Nanobody substitutions against a Pseudomonas nucleotidyltransferase domain

The target is a polymerase beta nucleotidyltransferase domain-containing protein from Pseudomonas, possibly a single domain of it: MNIETMAAAVAKWASSEPLIRKAYLFGSRVRGAHKPDSDLDVAVEIFTLQGDSSPFTTWTCEAQRLKASIAGVVPVIIDLDWYGGEVETPRIHQALEQSSVVVYNVENSTSTIPTN

The starting binder is a 120-residue nanobody: QVQLVESGGGLVQAGGSLRLSCAASGFTVSKRLMGWYRQAPGKQRELVAAISASGRTGYADFVEGRFTISRGNAKNTVYLQMNSLSVEDTAVYYCATRNERGPIHTFDYWGQGTQVTVSS

Co-folded model of the target and the binder:
């Protein structure tokens, strides 16, 4: 399965998960430095659920459900990580800045309503 | 001053149960994200369970419905009920909470831990 097909599968998963704001592929498969059995690295930005103090709280409580729901959408192991920005997740931030592909963004489906 | 004190660990036969307690002082447990972590020898510390201020819970996949996190707000205490224990659950179990003021990731305050040993 090529990277474009993997990207489409992850995008479909993200669109079915109301919690997901944005999804990225990154790591060796995006750089083209992977082995056939390399993990697929996926990072997500998430909404903060009502009643949670931060996205970190939401991720802490929802991570295993999300990991289970994305498992098996492609024929390799998916390594799913939360991206909370440069301050909260500096290692993920650096990895995404070096080499990543945005595969889902809920804002790309936003209204075209004029703001002025 | 934030303090977390775990208790309830010990030696238990496989298939048995334990209830861990985390007595908190210096803050109110119902107003923070609380978590249980564990660390087996030579392994990285891993999340077991968490409970948010609003009472929503999350569990690691290896829990498989065997553990339940809860809190006793009148006693300012967080619990981990562990059932159907196996040898793979042998670890030091830590209670943790997050500093609510900072943009700091992860849990910032940790107890000393309580040893759980499951014998076959």
């Amino acid at each position: 399965m090529n990277i474009e097909t993997m990207a489409a599968a992850v995008a479909k998963w993200a669109s079915s998960e109301p919690l997901i704001r944005k999804a990225y592929l990154f790591g060796s498969r995006v750089r083209g430095a992977h082995k056939p059995d390399s993990d697929l690295d996926v990072a997500v930005e998430i909404f903060t659920l009502q009643g949670d103090s931060s996205p970190f709280t939401t991720w802490t409580c929802e991570a295993q459900r999300l990991k289970a729901s994305i498992a098996g959408v492609v024929p390799v192991i998916i390594d799913l990580d939360w991206y909370g920005g440069e301050v909260e997740t500096p290692r993920i931030h650096q990895a995404l800045e070096q080499s990543s592909v945005v595969v889902y963004n809920v804002e790309n489906s936003t209204s075209t309503i004029p703001t002025n | 001053q934030v303090q977390l004190v775990e208790s309830g660990g010990g030696l238990v036969q496989a298939g048995g149960s334990l209830r861990l307690s985390c007595a908190a002082s210096g803050f109110t447990v119902s107003k923070r994200l609380m978590g249980w972590y564990r660390q087996a020898p030579g392994k990285q510390r891993e999340l077991v369970a968490a409970i948010s201020a609003s009472g929503r819970t999350g569990y690691a996949d290896f829990v498989e419905g065997r553990f339940t996190i809860s809190r006793g707000n009148a006693k300012n205490t967080v619990y981990l009920q562990m059932n159907s224990l196996s040898v793979e659950d042998t670890a030091v179990y830590y209670c943790a909470t997050r500093n609510e003021r900072g943009p700091i990731h992860t849990f910032d305050y940790w107890g000393q831990g309580t040893q759980v040993t499951v014998s076959s």

The site centres on a target helix and neighbouring loops. Binder L33 in CDR1 and F107 in CDR3 rest on the helix around target F56 and T60. Binder R56 in CDR2 pairs with target D52 and E62, while H105 in CDR3 meets target E88. All structures and outcomes here are computed from models of the interface, not measured. Numbering is sequential along each chain, and residues belong to the binder unless marked as the target's. The reference is the best design so far, initially the starting one.

1. Q: G58 grazes target C61, I104 grazes target E88, and F107 lies against target F56 and T60. What does G58L+I104L+F107H do? A: Predicted affinity falls steeply, and the binder has no reliable placement. Polar histidine may be a poor substitute for phenylalanine on this helix, though either leucine could share the blame.

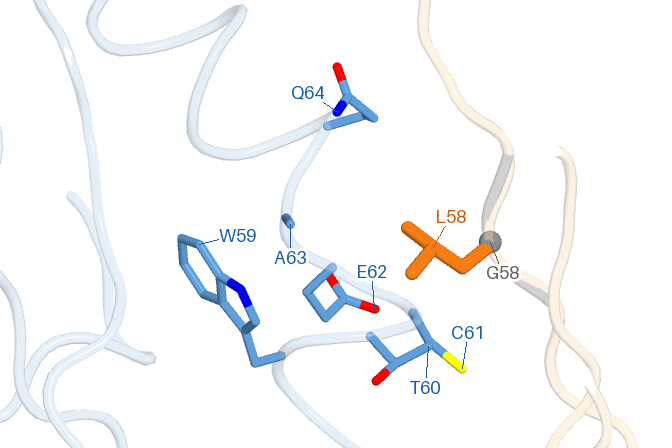
G58L overlaid on the reference pose near target T60, C61 and Q64, with the old side chain gray, the new one orange and target residues blue. Dashes in these pictures mark polar contacts in a single prediction; the text follows the consensus of the predictions, so the two can differ.

2. Q: L33 sits against target F56, T57 and T60, and R56 forms salt bridges with target D52 and E62. How does L33I+R56K fare? A: It is far less likely to bind, by the model, and no convincing complex emerges. Both substitutions preserve chemical class, so shape may matter: isoleucine branches nearer the backbone, and lysine lacks arginine's broad tip for spanning two carboxylates.

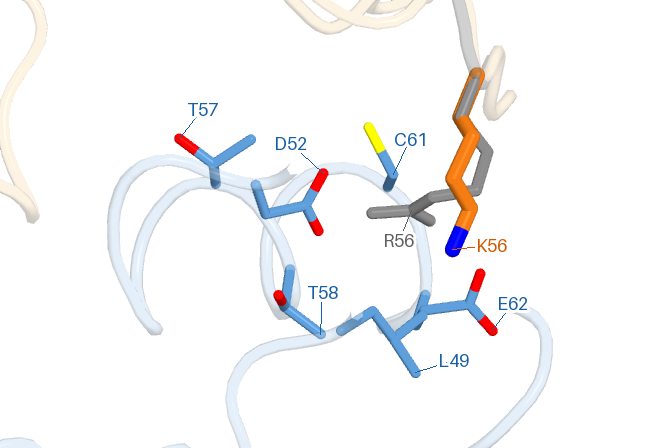
R56K overlaid on the reference pose beside target D52 and E62.

3. Q: L33 and F107 share target F56 and T60, while H105 contacts target E88, including through a backbone hydrogen bond. What follows from L33Q+H105R+F107T? A: Predicted affinity is lower. The new contacts are uncertain, but making two hydrophobic side chains polar plausibly leaves target F56 poorly covered.

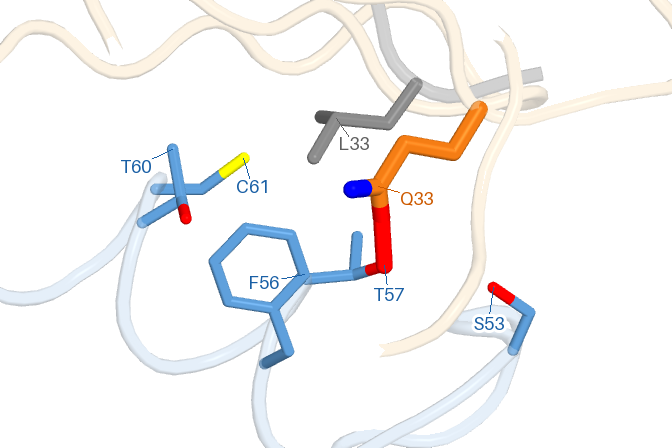
L33Q with target F56, T57 and T60.

4. Q: S52 brushes target D52, T57 and C61, near the salt bridges of R56. What is the effect of S52R+R56Y? A: The modelled interface deteriorates severely, leaving no dependable pose. Tyrosine cannot form those salt bridges, and an arginine at position 52 apparently does not compensate.

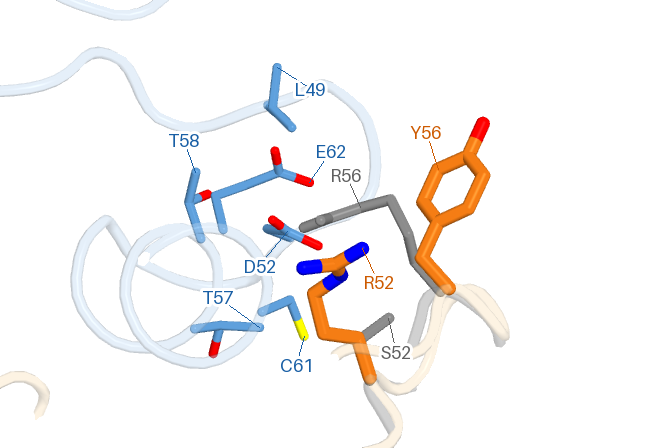
S52R+R56Y overlaid on the reference pose near target D52, C61 and E62.

5. Q: S52 makes only glancing contact, and R98 leans on target F56. How does S52L+R98N compare with the reference? A: Predicted affinity is much lower. With the binder's position unresolved, the cause is open: leucine may crowd a space sized for serine, or asparagine may suit target F56 poorly.

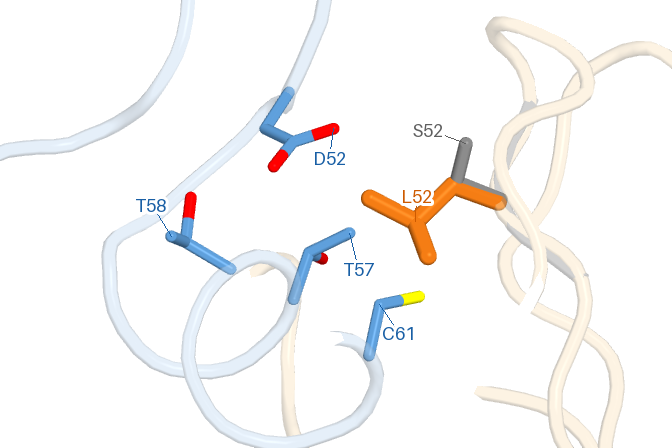
S52L overlaid on the reference pose beside target D52, T57 and C61.

6. Q: L33 rests on the target helix, and S54 skims target G51 and D52. What happens with L33Y+S54G? A: The pair is expected to reduce affinity greatly, and no clear binding arrangement remains. Tyrosine's bulk and hydroxyl may fit the helix badly, while glycine could loosen CDR2.

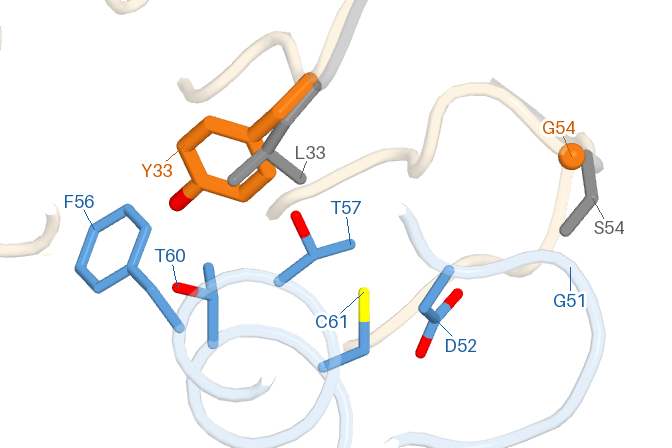
L33Y+S54G overlaid on the reference pose near target G51, D52, F56 and T60.

7. Q: K31 has no persistent target contact, and T106 just reaches target F56. What does K31E+T106R do? A: Predicted affinity rises, and this variant becomes the reference. E31 still has no steady partner and R106 only grazes target F56, so their contacts do not explain the gain. An indirect effect on charge distribution or loop shape is possible.

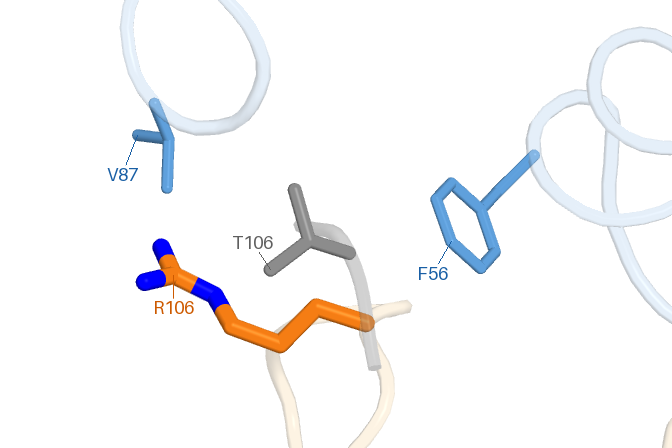
T106R with target F56 and V87.

8. Q: L33 lies on the target helix, T57 brushes target C61, and R98 now hydrogen-bonds to target S53 while touching target F56. Where does L33Y+T57E+R98Y lead? A: Predicted affinity falls sharply, and the model cannot place the binder reliably. Two new rings may crowd target F56, and glutamate adds negative charge facing an already acidic site.

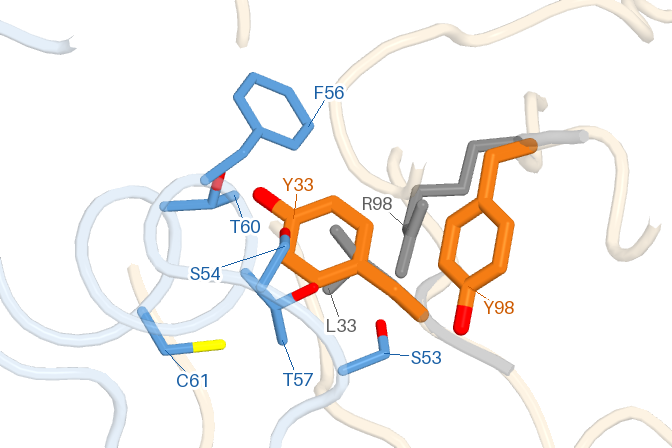
L33Y+R98Y overlaid on the reference pose near target S53, F56 and T60.

9. Q: R98 engages target S53 and F56, I104 grazes target E88, and H105 lies against target S54 and E88. What comes of R98T+I104Y+H105N? A: The modelled interface improves, and all three substitutions enter the reference. Y104 lies against target V87 and E88. N105 keeps the backbone hydrogen bond to target E88, adds a hydrogen bond to target S54, and nestles against target S54 and F56. These contacts probably outweigh those lost at position 98, where threonine only skims target F56, but no single substitution can be credited.

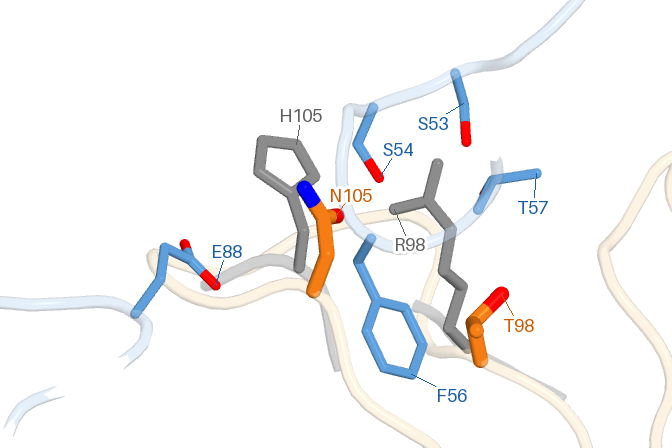
R98T+H105N with target S53, S54, F56 and E88.

10. Q: R56 now touches target L49 besides bridging target D52 and E62, and R106 grazes target F56. How does R56Y+R106W fare? A: By the model, it is much less likely to bind, and its pose is unresolved. As in trial 4, losing the salt bridges is a likely cause, although tryptophan may contribute.

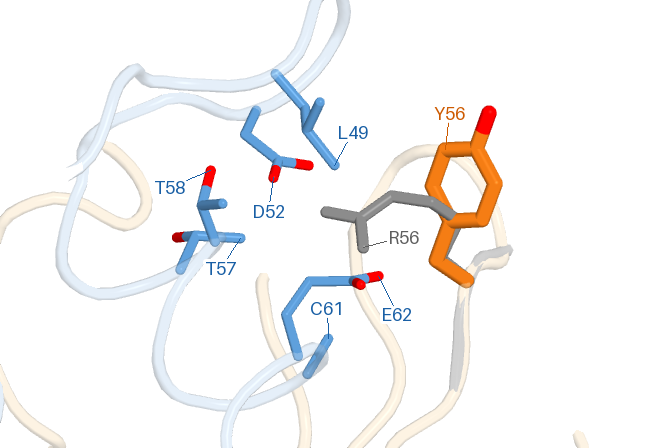
R56Y overlaid on the reference pose beside target L49, D52 and E62.

11. Q: L33 covers target F56, T57 and T60, while P103 scarcely reaches target E88. What does L33F+P103V change? A: Predicted affinity falls. F33 keeps leucine's partners, and V103 has no steady contact. R56 gains contact with target C61 and N105 with target E88, but F107 loses its packing against target T60. The larger ring may displace F107 from their shared patch.

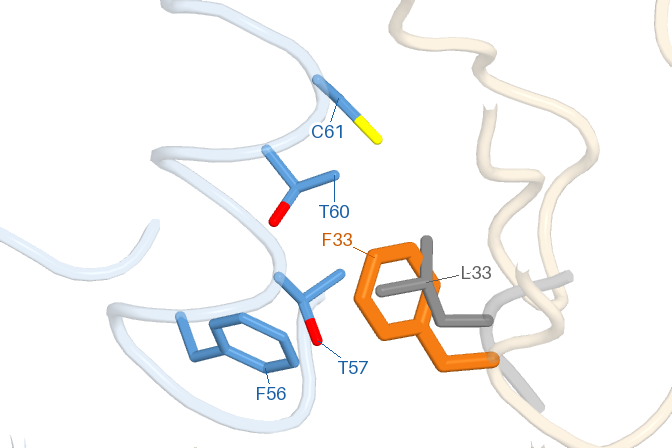
L33F with target F56, T57 and T60.

12. Q: N99 has no steady partner, P103 brushes target E88, and N105 hydrogen-bonds to target S54 and E88. What about N99D+P103R+N105Q? A: Predicted affinity is essentially unchanged, so the reference stays. Neither D99 nor R103 engages the target steadily. Q105 loses the hydrogen bonds but lies against target S54, F56 and E88, which suggests that packing can stand in for them.

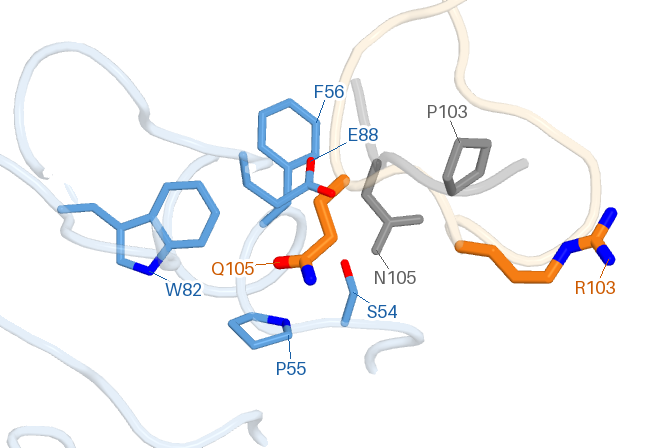
P103R+N105Q with target S54, F56 and E88.

13. Q: L33 sits on the target helix, while P103 and R106 lightly touch target E88 and F56, respectively. What results from L33S+P103I+R106F? A: The modelled interface deteriorates greatly, with no trustworthy placement. Serine is probably too small and polar to replace leucine, and the added hydrophobic groups in CDR3 do not rescue the variant.

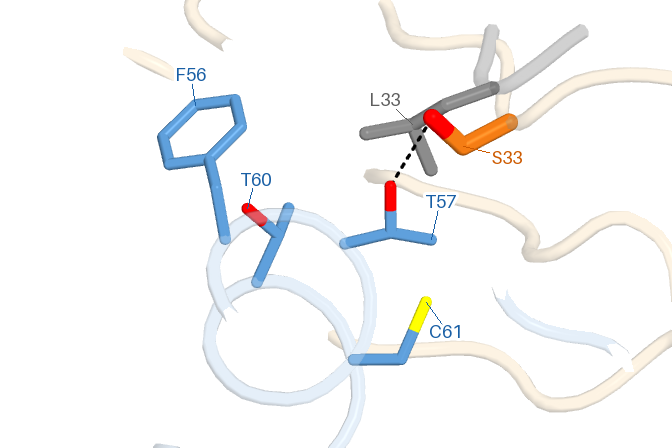
L33S with target F56, T57 and T60.

14. Q: G58 skims target T60 and C61, and T98 skims target F56. What does G58W+T98V do? A: Predicted affinity is far lower. W58 lies against target C61 and Q64, both W58 and framework D61 hydrogen-bond to target Q64, and V98 meets target F56. Y104 gains target S54 and a backbone hydrogen bond to target E88, but leaves target V87. N105 loses target F56 and its own backbone bond to target E88. The added bulk may shift the binder, costing more in CDR3 than it gains elsewhere.

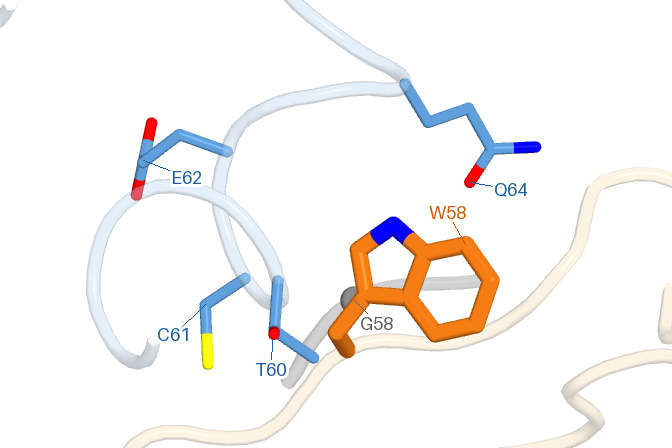
G58W with target C61 and Q64.

15. Q: S52 and G58 both brush the target around its C61, while Y104 rests on target V87 and E88. How does S52A+G58M+Y104T compare? A: It is expected to reduce affinity. A52 keeps serine's light contacts, M58 meets target C61 and Q64, and D61 hydrogen-bonds to target Q64. T104 only grazes target S54 and F56, while N105 trades target F56 for target W82 and a hydrogen bond to the backbone of target E88. Losing tyrosine's broad face is a plausible cost, as is a shift caused by methionine.

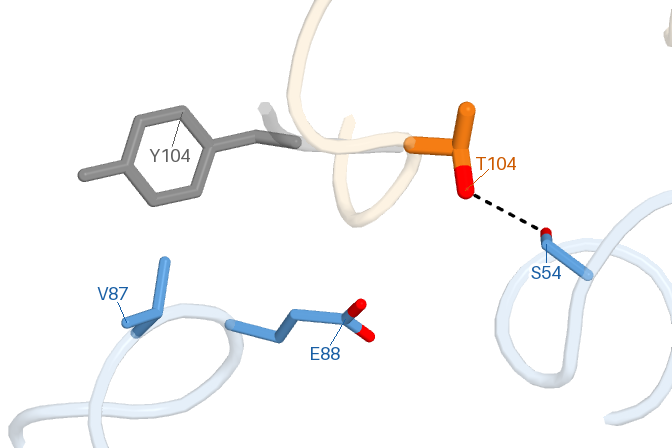
Y104T with target S54, V87 and E88.

16. Q: G58 grazes target T60 and C61, N105 engages target S54, F56 and E88, and F107 covers target F56 and T60. What follows from G58E+N105T+F107L? A: Predicted affinity falls a long way, and no credible pose remains. Leucine removes an aromatic partner of target F56, threonine may lack asparagine's reach, and glutamate may be repelled by target E62. The trial cannot separate these effects.

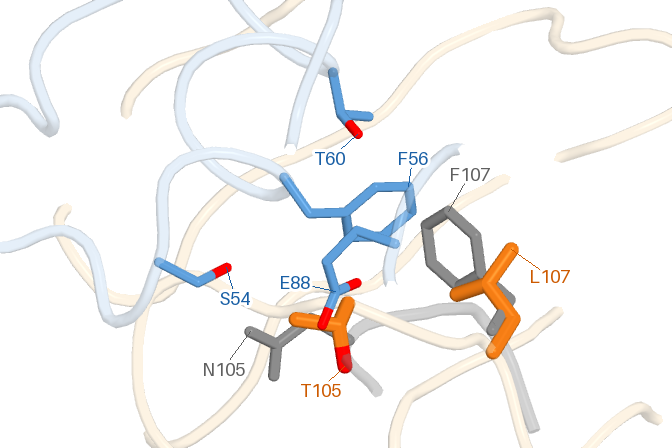
N105T+F107L overlaid on the reference pose near target S54, F56, T60 and E88.

The best design is that of trial 9, carrying K31E+R98T+I104Y+H105N+T106R. Its predicted affinity is much higher than the starting design's, and its interface is modelled with moderate confidence.

Its sequence is: QVQLVESGGGLVQAGGSLRLSCAASGFTVSERLMGWYRQAPGKQRELVAAISASGRTGYADFVEGRFTISRGNAKNTVYLQMNSLSVEDTAVYYCATTNERGPYNRFDYWGQGTQVTVSS

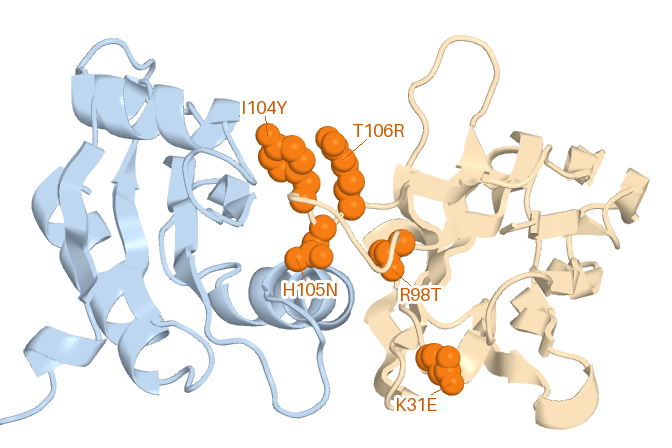
The whole final complex, with the target pale blue, the binder pale orange and side chains that differ from the start as orange spheres.

What does this target want from a binder? The predictions favor closely fitted hydrophobic cover over target F56 and T60, from leucine at position 33 and phenylalanine at 107. They also favor arginine at 56, bridging target D52 and E62 and touching target L49. Every variant altering one of these three positions has lower predicted affinity, though each carries other substitutions too.

Along the target loops, the predictions favor tyrosine at 104 against target V87 and E88, and an amide at 105 beside target S54 and F56, with asparagine retained and glutamine apparently tolerated. Framework D61 adds contact with target Q64. E31, T98 and R106 accompany the gains without a clear role in the contacts, while positions 99 and 103 seem permissive.

The models argue against making position 33 larger or more polar, removing the arginine at 56, or replacing the phenylalanine at 107. They also suggest keeping positions 52 and 58 small, since new contacts from a bulky side chain can come with a poorer fit elsewhere.